The target is a DUF2442 domain-containing protein from Acetobacter.

Target sequence: MANDMNYQTAREADTLHRATVPHAVSARLIRARRALHVTLSNGVEMSVPVDLLQDLHGASLNDLAKIEITPLGNGLHWPRLDADVLVEGLIAEISQKGCTSG

Starting minibinder sequence: SIEYREKVKELAKKSKKEIEKAKSLEEAKNLFNEAHKEMQKLIDEMKSKGYPEKSIDIVKDEMYAAQREFFEIIDEFEANN

Backbone model:
Amino acid sequence: MANDMNYQTAREADTLHRATVPHAVSARLIRARRALHVTLSNGVEMSVPVDLLQDLHGASLNDLAKIEITPLGNGLHWPRLDADVLVEGLIAEISQKGCTSG
Amino acid sequence: SIEYREKVKELAKKSKKEIEKAKSLEEAKNLFNEAHKEMQKLIDEMKSKGYPEKSIDIVKDEMYAAQREFFEIIDEFEANN
Repeated sequence: MANDMNYQTAREADTLHRATVPHAVSARLIRARRALHVTLSNGVEMSVPVDLLQDLHGASLNDLAKIEITPLGNGLHWPRLDADVLVEGLIAEISQKGCTSG
Repeated sequence: SIEYREKVKELAKKSKKEIEKAKSLEEAKNLFNEAHKEMQKLIDEMKSKGYPEKSIDIVKDEMYAAQREFFEIIDEFEANN
């Protein structure tokens, strides 16, 4: 009984997440600008200076160049730094910076 | 987060094979729930060790990806039975 509910709940949550949450479809380093370029499933493109991201601040371009997108695209991982960034965190960072620069 | 992502991948491989061998839809769903419980134990372990929430959420992404594979297997089971 509880097991059947867990399966059903997981299936419903997956359907909702797919329908409502954008995910990363590409991510790359723009070396000349020291910036992360991410394209989302909803068509949004973001360019974020890496030094605004706490876990990436001050890292070498060589370490920053290797980027993995997580299987469902909700996060990015830098294997050479063992650093993680959530897509929702990128969106929050851009929104916060836009507000503070105004 | 790499250590726990690999643990989730290995658990997912084991669970995938078990679900593929299920003899009934009920058994397949029970195996799904058992896999989920074991993956949740890994998440709880990360929390107890003080991993940052973003690292935990990255590992959850691996867990949810495995669950999508399980859904596909169970859907095929339903279609054939």

All structures and binding effects described here are computed predictions, not measurements.

## Design 1

The starting binder, our initial template, receives Ile58→Leu + Asp61→Tyr + Phe71→Arg + Asp75→Trp. Ile58 packs against target Thr70, Gly75 and Asp84, while Asp61 hydrogen-bonds to the target's Thr70–Asn74 loop. Phe71 lies along target helix residues Tyr7 to Asp14, and Asp75 pairs with target Arg11.

These substitutions greatly weaken predicted binding. No reliable binding arrangement emerges, so the cause cannot be traced.

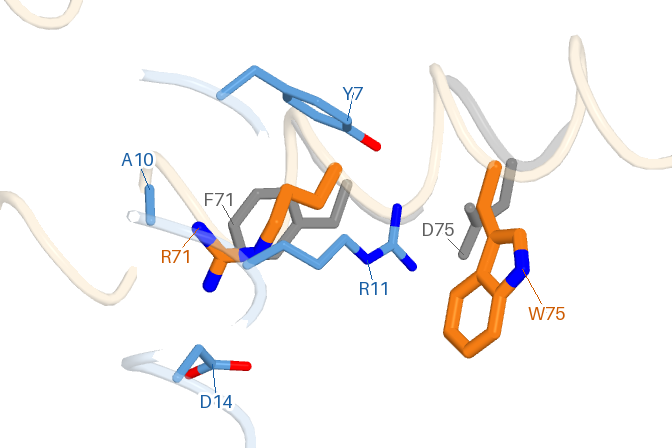
Phe71→Arg + Asp75→Trp laid onto the template's pose near target Tyr7 and Arg11, with old side chains gray, new ones orange and target residues blue. In every panel, a dashed line is a polar contact in that particular model; only those that persist from model to model count as bonds in the text.

## Design 2

Asp61→Glu + Ala65→Val enlarges both the loop-binding aspartate and an alanine resting on target Pro71 and Leu72.

Compared with the template, this produces looser predicted binding. Glu61 keeps the hydrogen bonds and also reaches the backbone of target Asn74, while Val65 keeps alanine's partners. The contacts do not explain the loss, though the loop may accommodate extra bulk poorly.

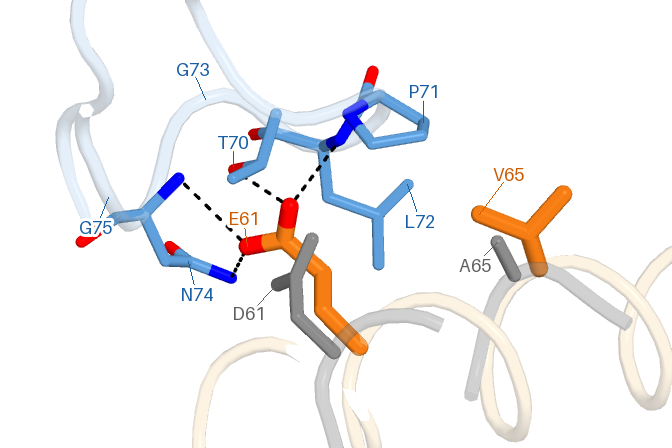
Asp61→Glu + Ala65→Val beside target Thr70 to Gly75.

## Design 3

The binder is changed by Asn33→Lys + Ala65→Leu + Arg68→Lys + Phe71→Leu. Asn33 hydrogen-bonds to the target backbone at Asn3 and Tyr7, and Arg68 forms a salt bridge with target Asp14. Ala65 and Phe71 supply packing.

Severe impairment of binding is predicted. The binder cannot be placed confidently, perhaps because several supports along the target helix change together.

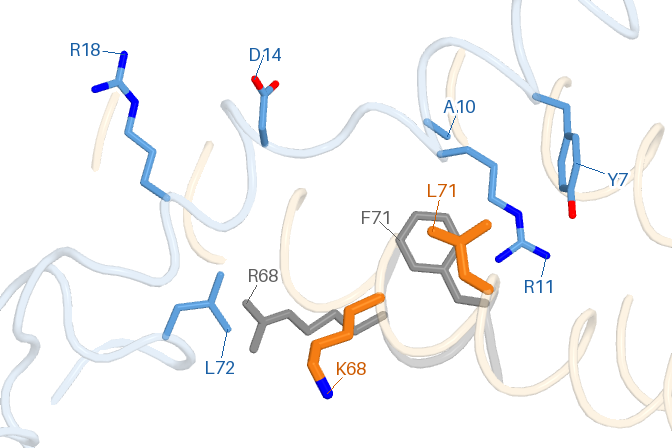
Phe71→Leu + Arg68→Lys near target Tyr7, Asp14 and Arg18.

## Design 4

Phe32→Leu + Asp61→Gly + Ala65→Asn + Phe71→Tyr alters the rings touching target Tyr7 and Ala10, along with residues facing target Leu72.

The variant's predicted grip loosens greatly, and no dependable complex results. Glycine removes the hydrogen-bonding side chain and tends to destabilize helices, but its share of the loss is unknown.

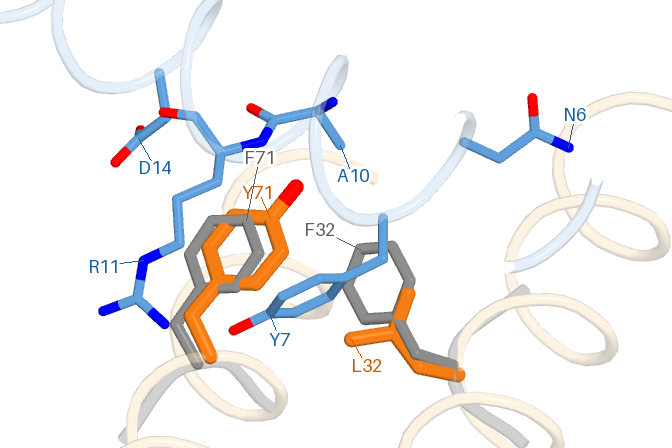
Phe71→Tyr + Phe32→Leu laid onto the template's pose near target Tyr7 and Ala10.

## Design 5

In Ile2→Ser + Phe32→Leu + Asp61→Glu + Phe71→Leu, the same rings and aspartate change alongside an isoleucine that grazes target His77 and Asp82.

The combination weakens predicted binding. Ser2 hydrogen-bonds to both neighbors, and Glu61 and Leu71 retain their partners. However, Leu32 loses target Ala10, and binder Arg68 stops packing against target Asp14 and Leu72. Leucines may cover the helix less well than flat rings.

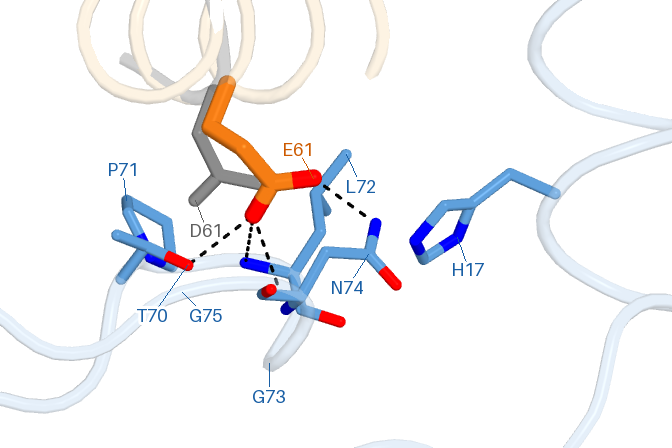
Asp61→Glu near target Thr70, Leu72 and Asn74.

## Design 6

Ser55→His + Lys60→Leu replaces a serine hydrogen-bonded to target Asp84 and a lysine with no lasting target contact.

Relative to the template, the pair produces tighter predicted binding and is carried forward. His55 keeps the hydrogen bond and also packs against Asp84, while Leu60 remains unengaged. Binder Asp61 gains a bond to the backbone of target Asn74, although binder Arg5 loses target Glu68. The added packing plausibly helps, but neither substitution is tested alone.

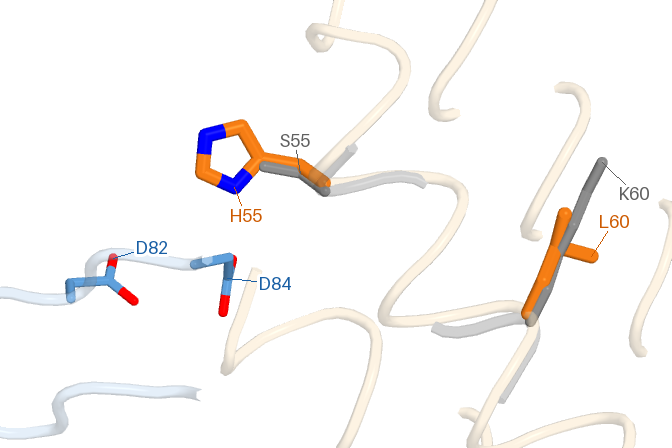
Ser55→His + Lys60→Leu with target Asp82 and Asp84.

## Design 7

The new template is changed by Phe32→Tyr + Asp61→Tyr + Glu62→Asp + Asp75→Ser. The old residues' target partners include Ala10, Thr70, Pro71 and Arg11, respectively.

What follows is a large predicted impairment. Tyr61 reaches target Leu86 and Glu88 but abandons the loop hydrogen bonds. Packing against target Ala10 and Pro71 is lost at binder positions 32 and 62, and Ser75 offers Arg11 only a hydrogen bond. New salt bridges elsewhere apparently cannot compensate.

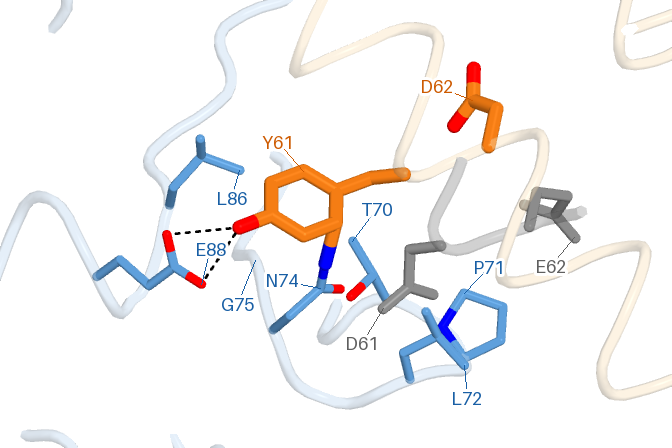
Asp61→Tyr + Glu62→Asp near target Pro71, Asn74 and Glu88.

## Design 8

Next comes Pro52→Lys + Glu53→Arg + Asp57→Tyr + Ile58→Val. Pro52 and Glu53 have no stable partners, Asp57 touches target Leu86, and Ile58 contacts target Thr70, Gly75, Asp84 and Leu86.

The modelled grip tightens, and this variant becomes the template. Arg53 forms a salt bridge with target Glu88, Tyr57 rests on Leu86, and Val58 keeps Thr70 and Asp84. Lys52 remains unpaired. Removing acids and adding bases probably suits this acidic patch, as an aromatic ring suits leucine.

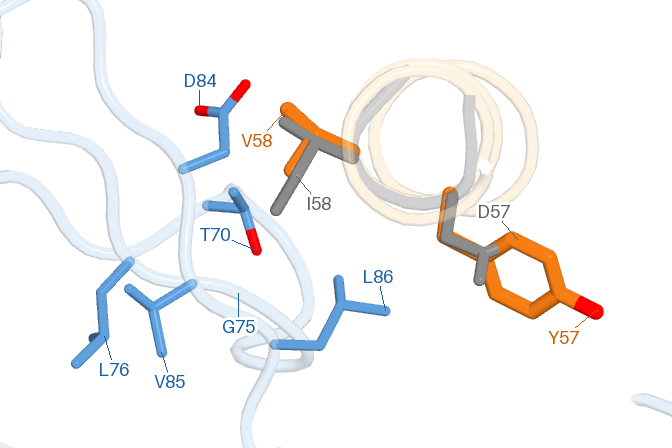
Ile58→Val + Asp57→Tyr near target Thr70, Asp84 and Leu86.

## Design 9

The substitutions are Ser1→Asn + Glu62→Lys + Tyr64→Glu + Arg68→Lys. Ser1 hydrogen-bonds to target Asp84, Glu62 touches target Pro71, Tyr64 brushes target Leu72, and Arg68 pairs with target Asp14.

Together they sharply weaken predicted binding. Asn1 and Lys62 preserve their contacts, and Glu64 stays peripheral. Lys68 loses the salt bridge yet remains near the positive target Arg18, a likely source of the penalty.

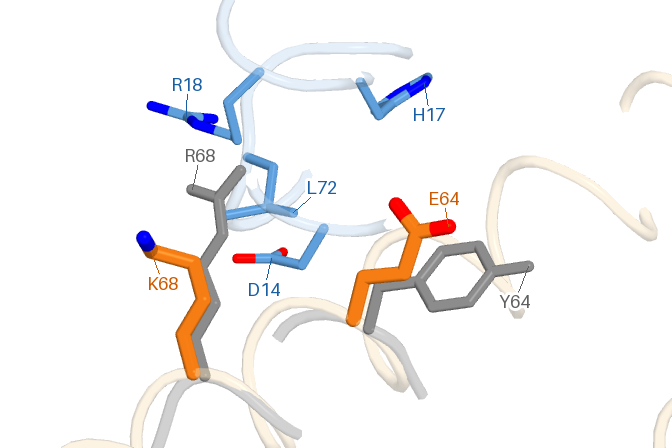
Arg68→Lys + Tyr64→Glu near target Asp14, His17 and Arg18.

## Design 10

Met63→Leu + Ile73→Val exchanges hydrophobic residues that make no persistent contact with the target.

Predicted binding is roughly equivalent to that of the template, which is retained. Neither new side chain engages the target, which probably explains the tolerance.

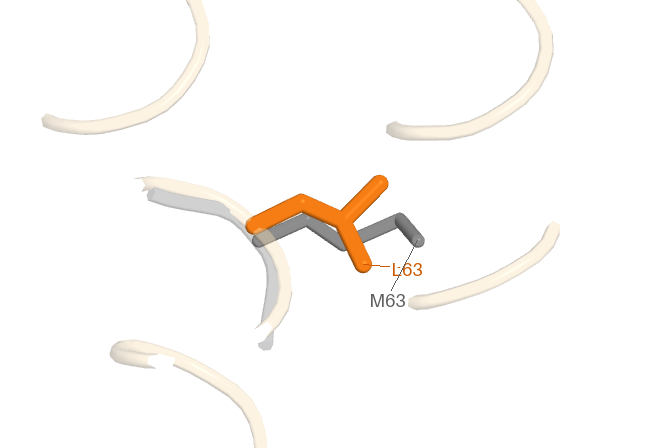
Met63→Leu, with no target residue close enough to draw.

## Design 11

The binder receives Asn33→Asp + His36→Leu + Arg68→Asn. Asn33 contacts target Asn6 and Tyr7, His36 touches target Met5, and Arg68 spans target Asp14, Arg18 and Leu72.

The expected result is heavily impaired binding. All the replacements merely skim the target. Asparagine at 68 lacks arginine's reach and charge, although the other lost contacts may matter too.

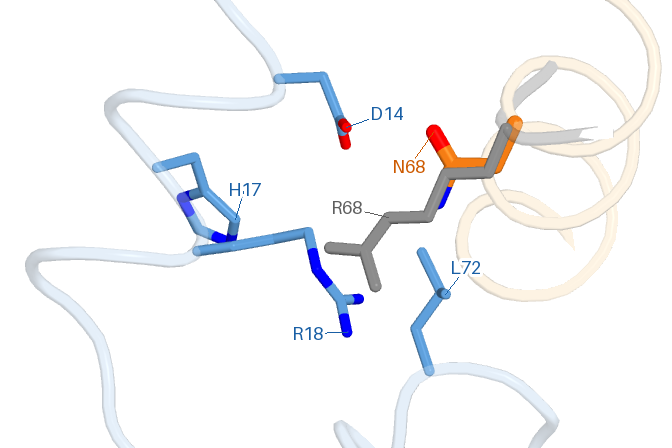
Arg68→Asn near target Asp14, Arg18 and Leu72.

## Design 12

Phe32→Leu + Lys54→Leu + Asp61→Phe + Arg68→Ala replaces a ring lying against target Tyr7 and the charged partners of target Asp55, Thr70 and Asp14.

The computed grip loosens drastically, with no trustworthy placement of the binder. Nonpolar side chains cannot reproduce the former salt bridges and hydrogen bonds, which presumably help orient it.

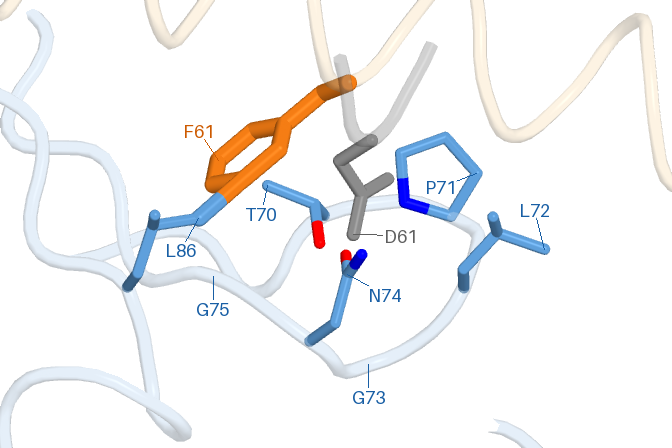
Asp61→Phe near target Thr70, Asn74 and Leu86.

## Design 13

Lys54→Gln + Asp61→His + Asp75→Trp alters the salt-bridge partners of target Asp55 and Arg11, together with the loop-binding aspartate.

This set greatly weakens predicted binding. Gln54 hydrogen-bonds to Asp55, and Trp75 scarcely meets Arg11. His61 lies against target His17 and Asn74 without hydrogen-bonding to the loop. Ring packing seems a poor exchange for these polar interactions.

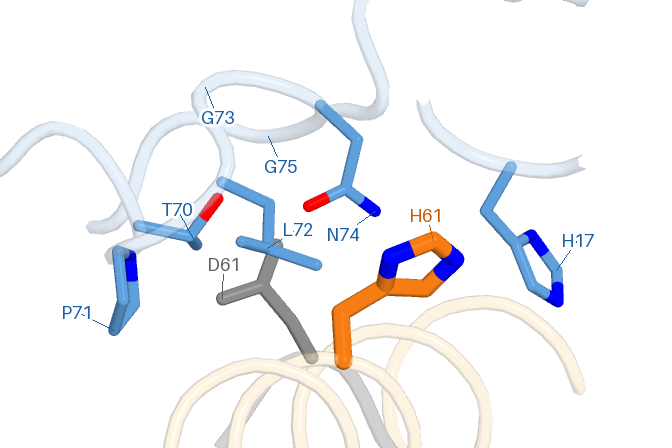
Asp61→His near target His17, Thr70 and Asn74.

## Design 14

Consider Ile2→Arg + Arg5→Asp + Lys54→Ala. Ile2 and Arg5 lightly touch the target around His77, while Lys54 pairs with target Asp55 and contacts Leu86.

Compared with the template, the design produces tighter predicted binding and takes its place. Arg2 hydrogen-bonds to and packs against His77, and forms salt bridges with target Asp82 and Asp84. Ala54 sits against target Asp84 and Leu86, while binder Asp5 is unengaged. Binder Lys52 takes over the bridge to Asp55, although His55 releases Asp84. The new charge pairing probably outweighs that loss.

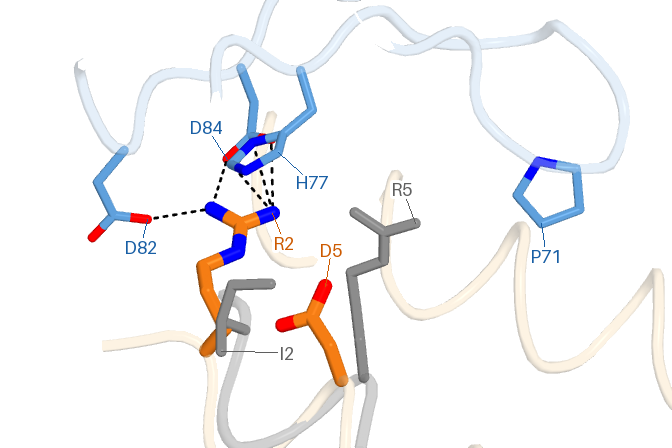
Ile2→Arg + Arg5→Asp near target His77, Asp82 and Asp84.

## Design 15

The binder is changed by Val58→Arg + Gln67→Ile. Val58 packs against target Thr70 and Asp84, and Gln67 grazes target Ala10.

Impaired binding is predicted. Arg58 engages target His77 and Asp84, but binder Arg2 loses its salt bridges, and Ile67 finds no partner. The arginines appear to compete for one site.

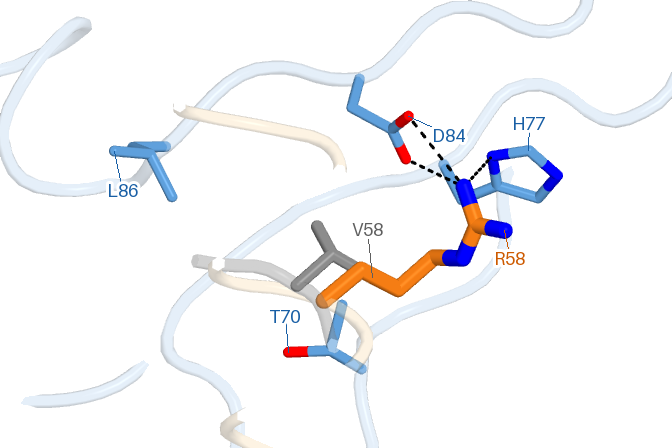
Val58→Arg near target Thr70, His77 and Asp84.

## Design 16

In Glu3→Lys + Ala22→Ser + Ala54→Lys + Ala65→Gly, the first two positions lack regular target contacts. Ala54 touches target Asp84 and Leu86, and Ala65 touches target Pro71 and Leu72.

The predicted grip loosens markedly. Lys54 reclaims target Asp55 from binder Lys52, binder Ser1 and Arg2 lose their bonds to target Asp82, and Gly65 hardly reaches the loop. Both the rearranged charges and the missing methyl group may contribute.

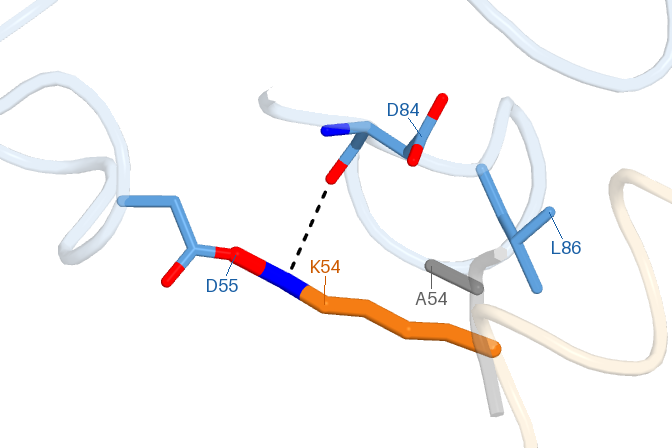
Ala54→Lys near target Asp55, Asp84 and Leu86.

## Design 17

Arg2→Ser + Tyr57→Ala shortens the arginine bound to target His77, Asp82 and Asp84, and the tyrosine on target Leu86.

These substitutions weaken predicted binding. Ser2 holds no partner here. Ala57 still touches Leu86, but binder Ala54 no longer does. The result supports a role for Arg2 without separating it from Tyr57.

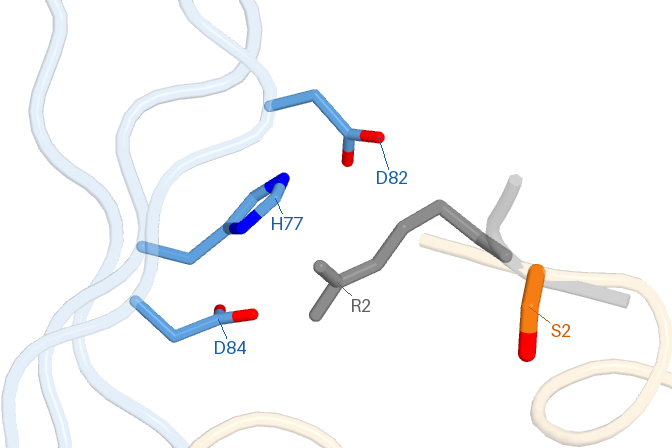
Arg2→Ser near target His77, Asp82 and Asp84.

## Design 18

Before Lys29→Ser + Ala65→Arg + Gln67→Met, Lys29 rests on target Tyr7, Ala65 meets target Pro71 and Leu72, and Gln67 brushes target Ala10.

Against the template, the change produces looser predicted binding. Ser29 makes only glancing contacts, while Arg65 and Met67 keep the same neighbors. Reduced packing on Tyr7 or excess bulk at 65 could be responsible.

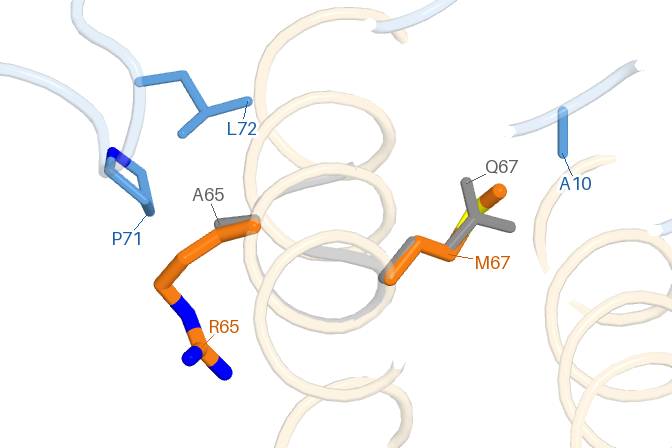
Ala65→Arg + Gln67→Met near target Ala10, Pro71 and Leu72.

## Design 19

The binder receives Val58→Ala + Glu62→Lys + Ala65→Ser. Val58 touches target Thr70 and Asp84, and the other two meet target Pro71.

Essentially no net effect on binding is predicted, so the template stays. Ala58 makes fainter contact, while Lys62 and Ser65 preserve their packing. This suggests that charge at 62 matters little and that serine is small enough for 65.

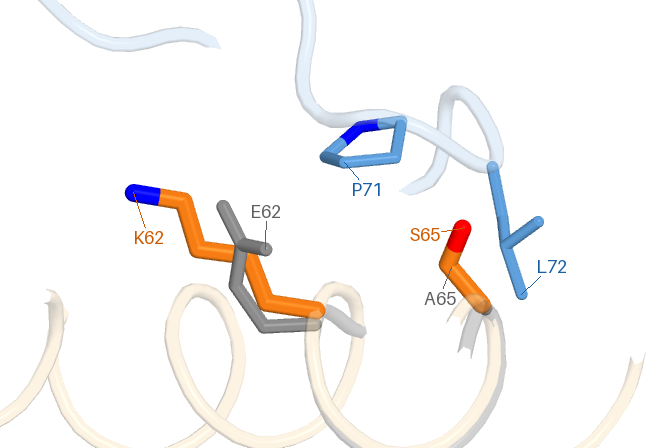
Ala65→Ser + Glu62→Lys beside target Pro71 and Leu72.

## What the target wants

The best binder is design 14, which also carries the substitutions of designs 6 and 8. Its interface is confidently modelled, and its predicted binding is far better than at the start.

Final sequence: SREYDEKVKELAKKSKKEIEKAKSLEEAKNLFNEAHKEMQKLIDEMKSKGYKRAHIYVVLDEMYAAQREFFEIIDEFEANN

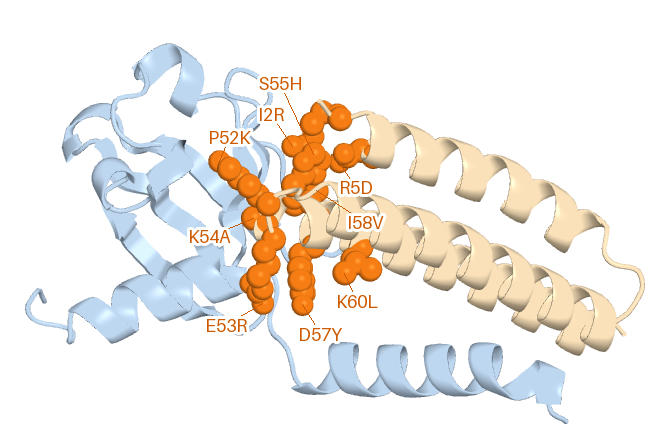
The final complex, with the target pale blue, the binder pale orange and side chains that differ from the start as orange spheres.

The predictions favor keeping binder Asp61, whose short carboxylate side chain hydrogen-bonds to the target's Thr70–Asn74 loop, and Arg68, which reaches target Asp14. They also favor Phe32 and Phe71 against the target helix around Tyr7, with Asp75 opposite target Arg11. Every design replacing one of these fares worse, though always with other substitutions present.

Around the target's acidic Asp55, Asp82, Asp84 and Glu88, the predictions favor well-spaced positive charges, supplied by binder Arg2, Lys52 and Arg53. A small Ala54 and an aromatic Tyr57 cover target Leu86, and alanine or serine at binder position 65 suits target Pro71 and Leu72.

They disfavor rings or a longer acid at binder position 61, shorter side chains at 68, and either glycine or bulk at 65. Added positive residues at 54 or 58 also appear unhelpful when they compete for target acids that are already paired.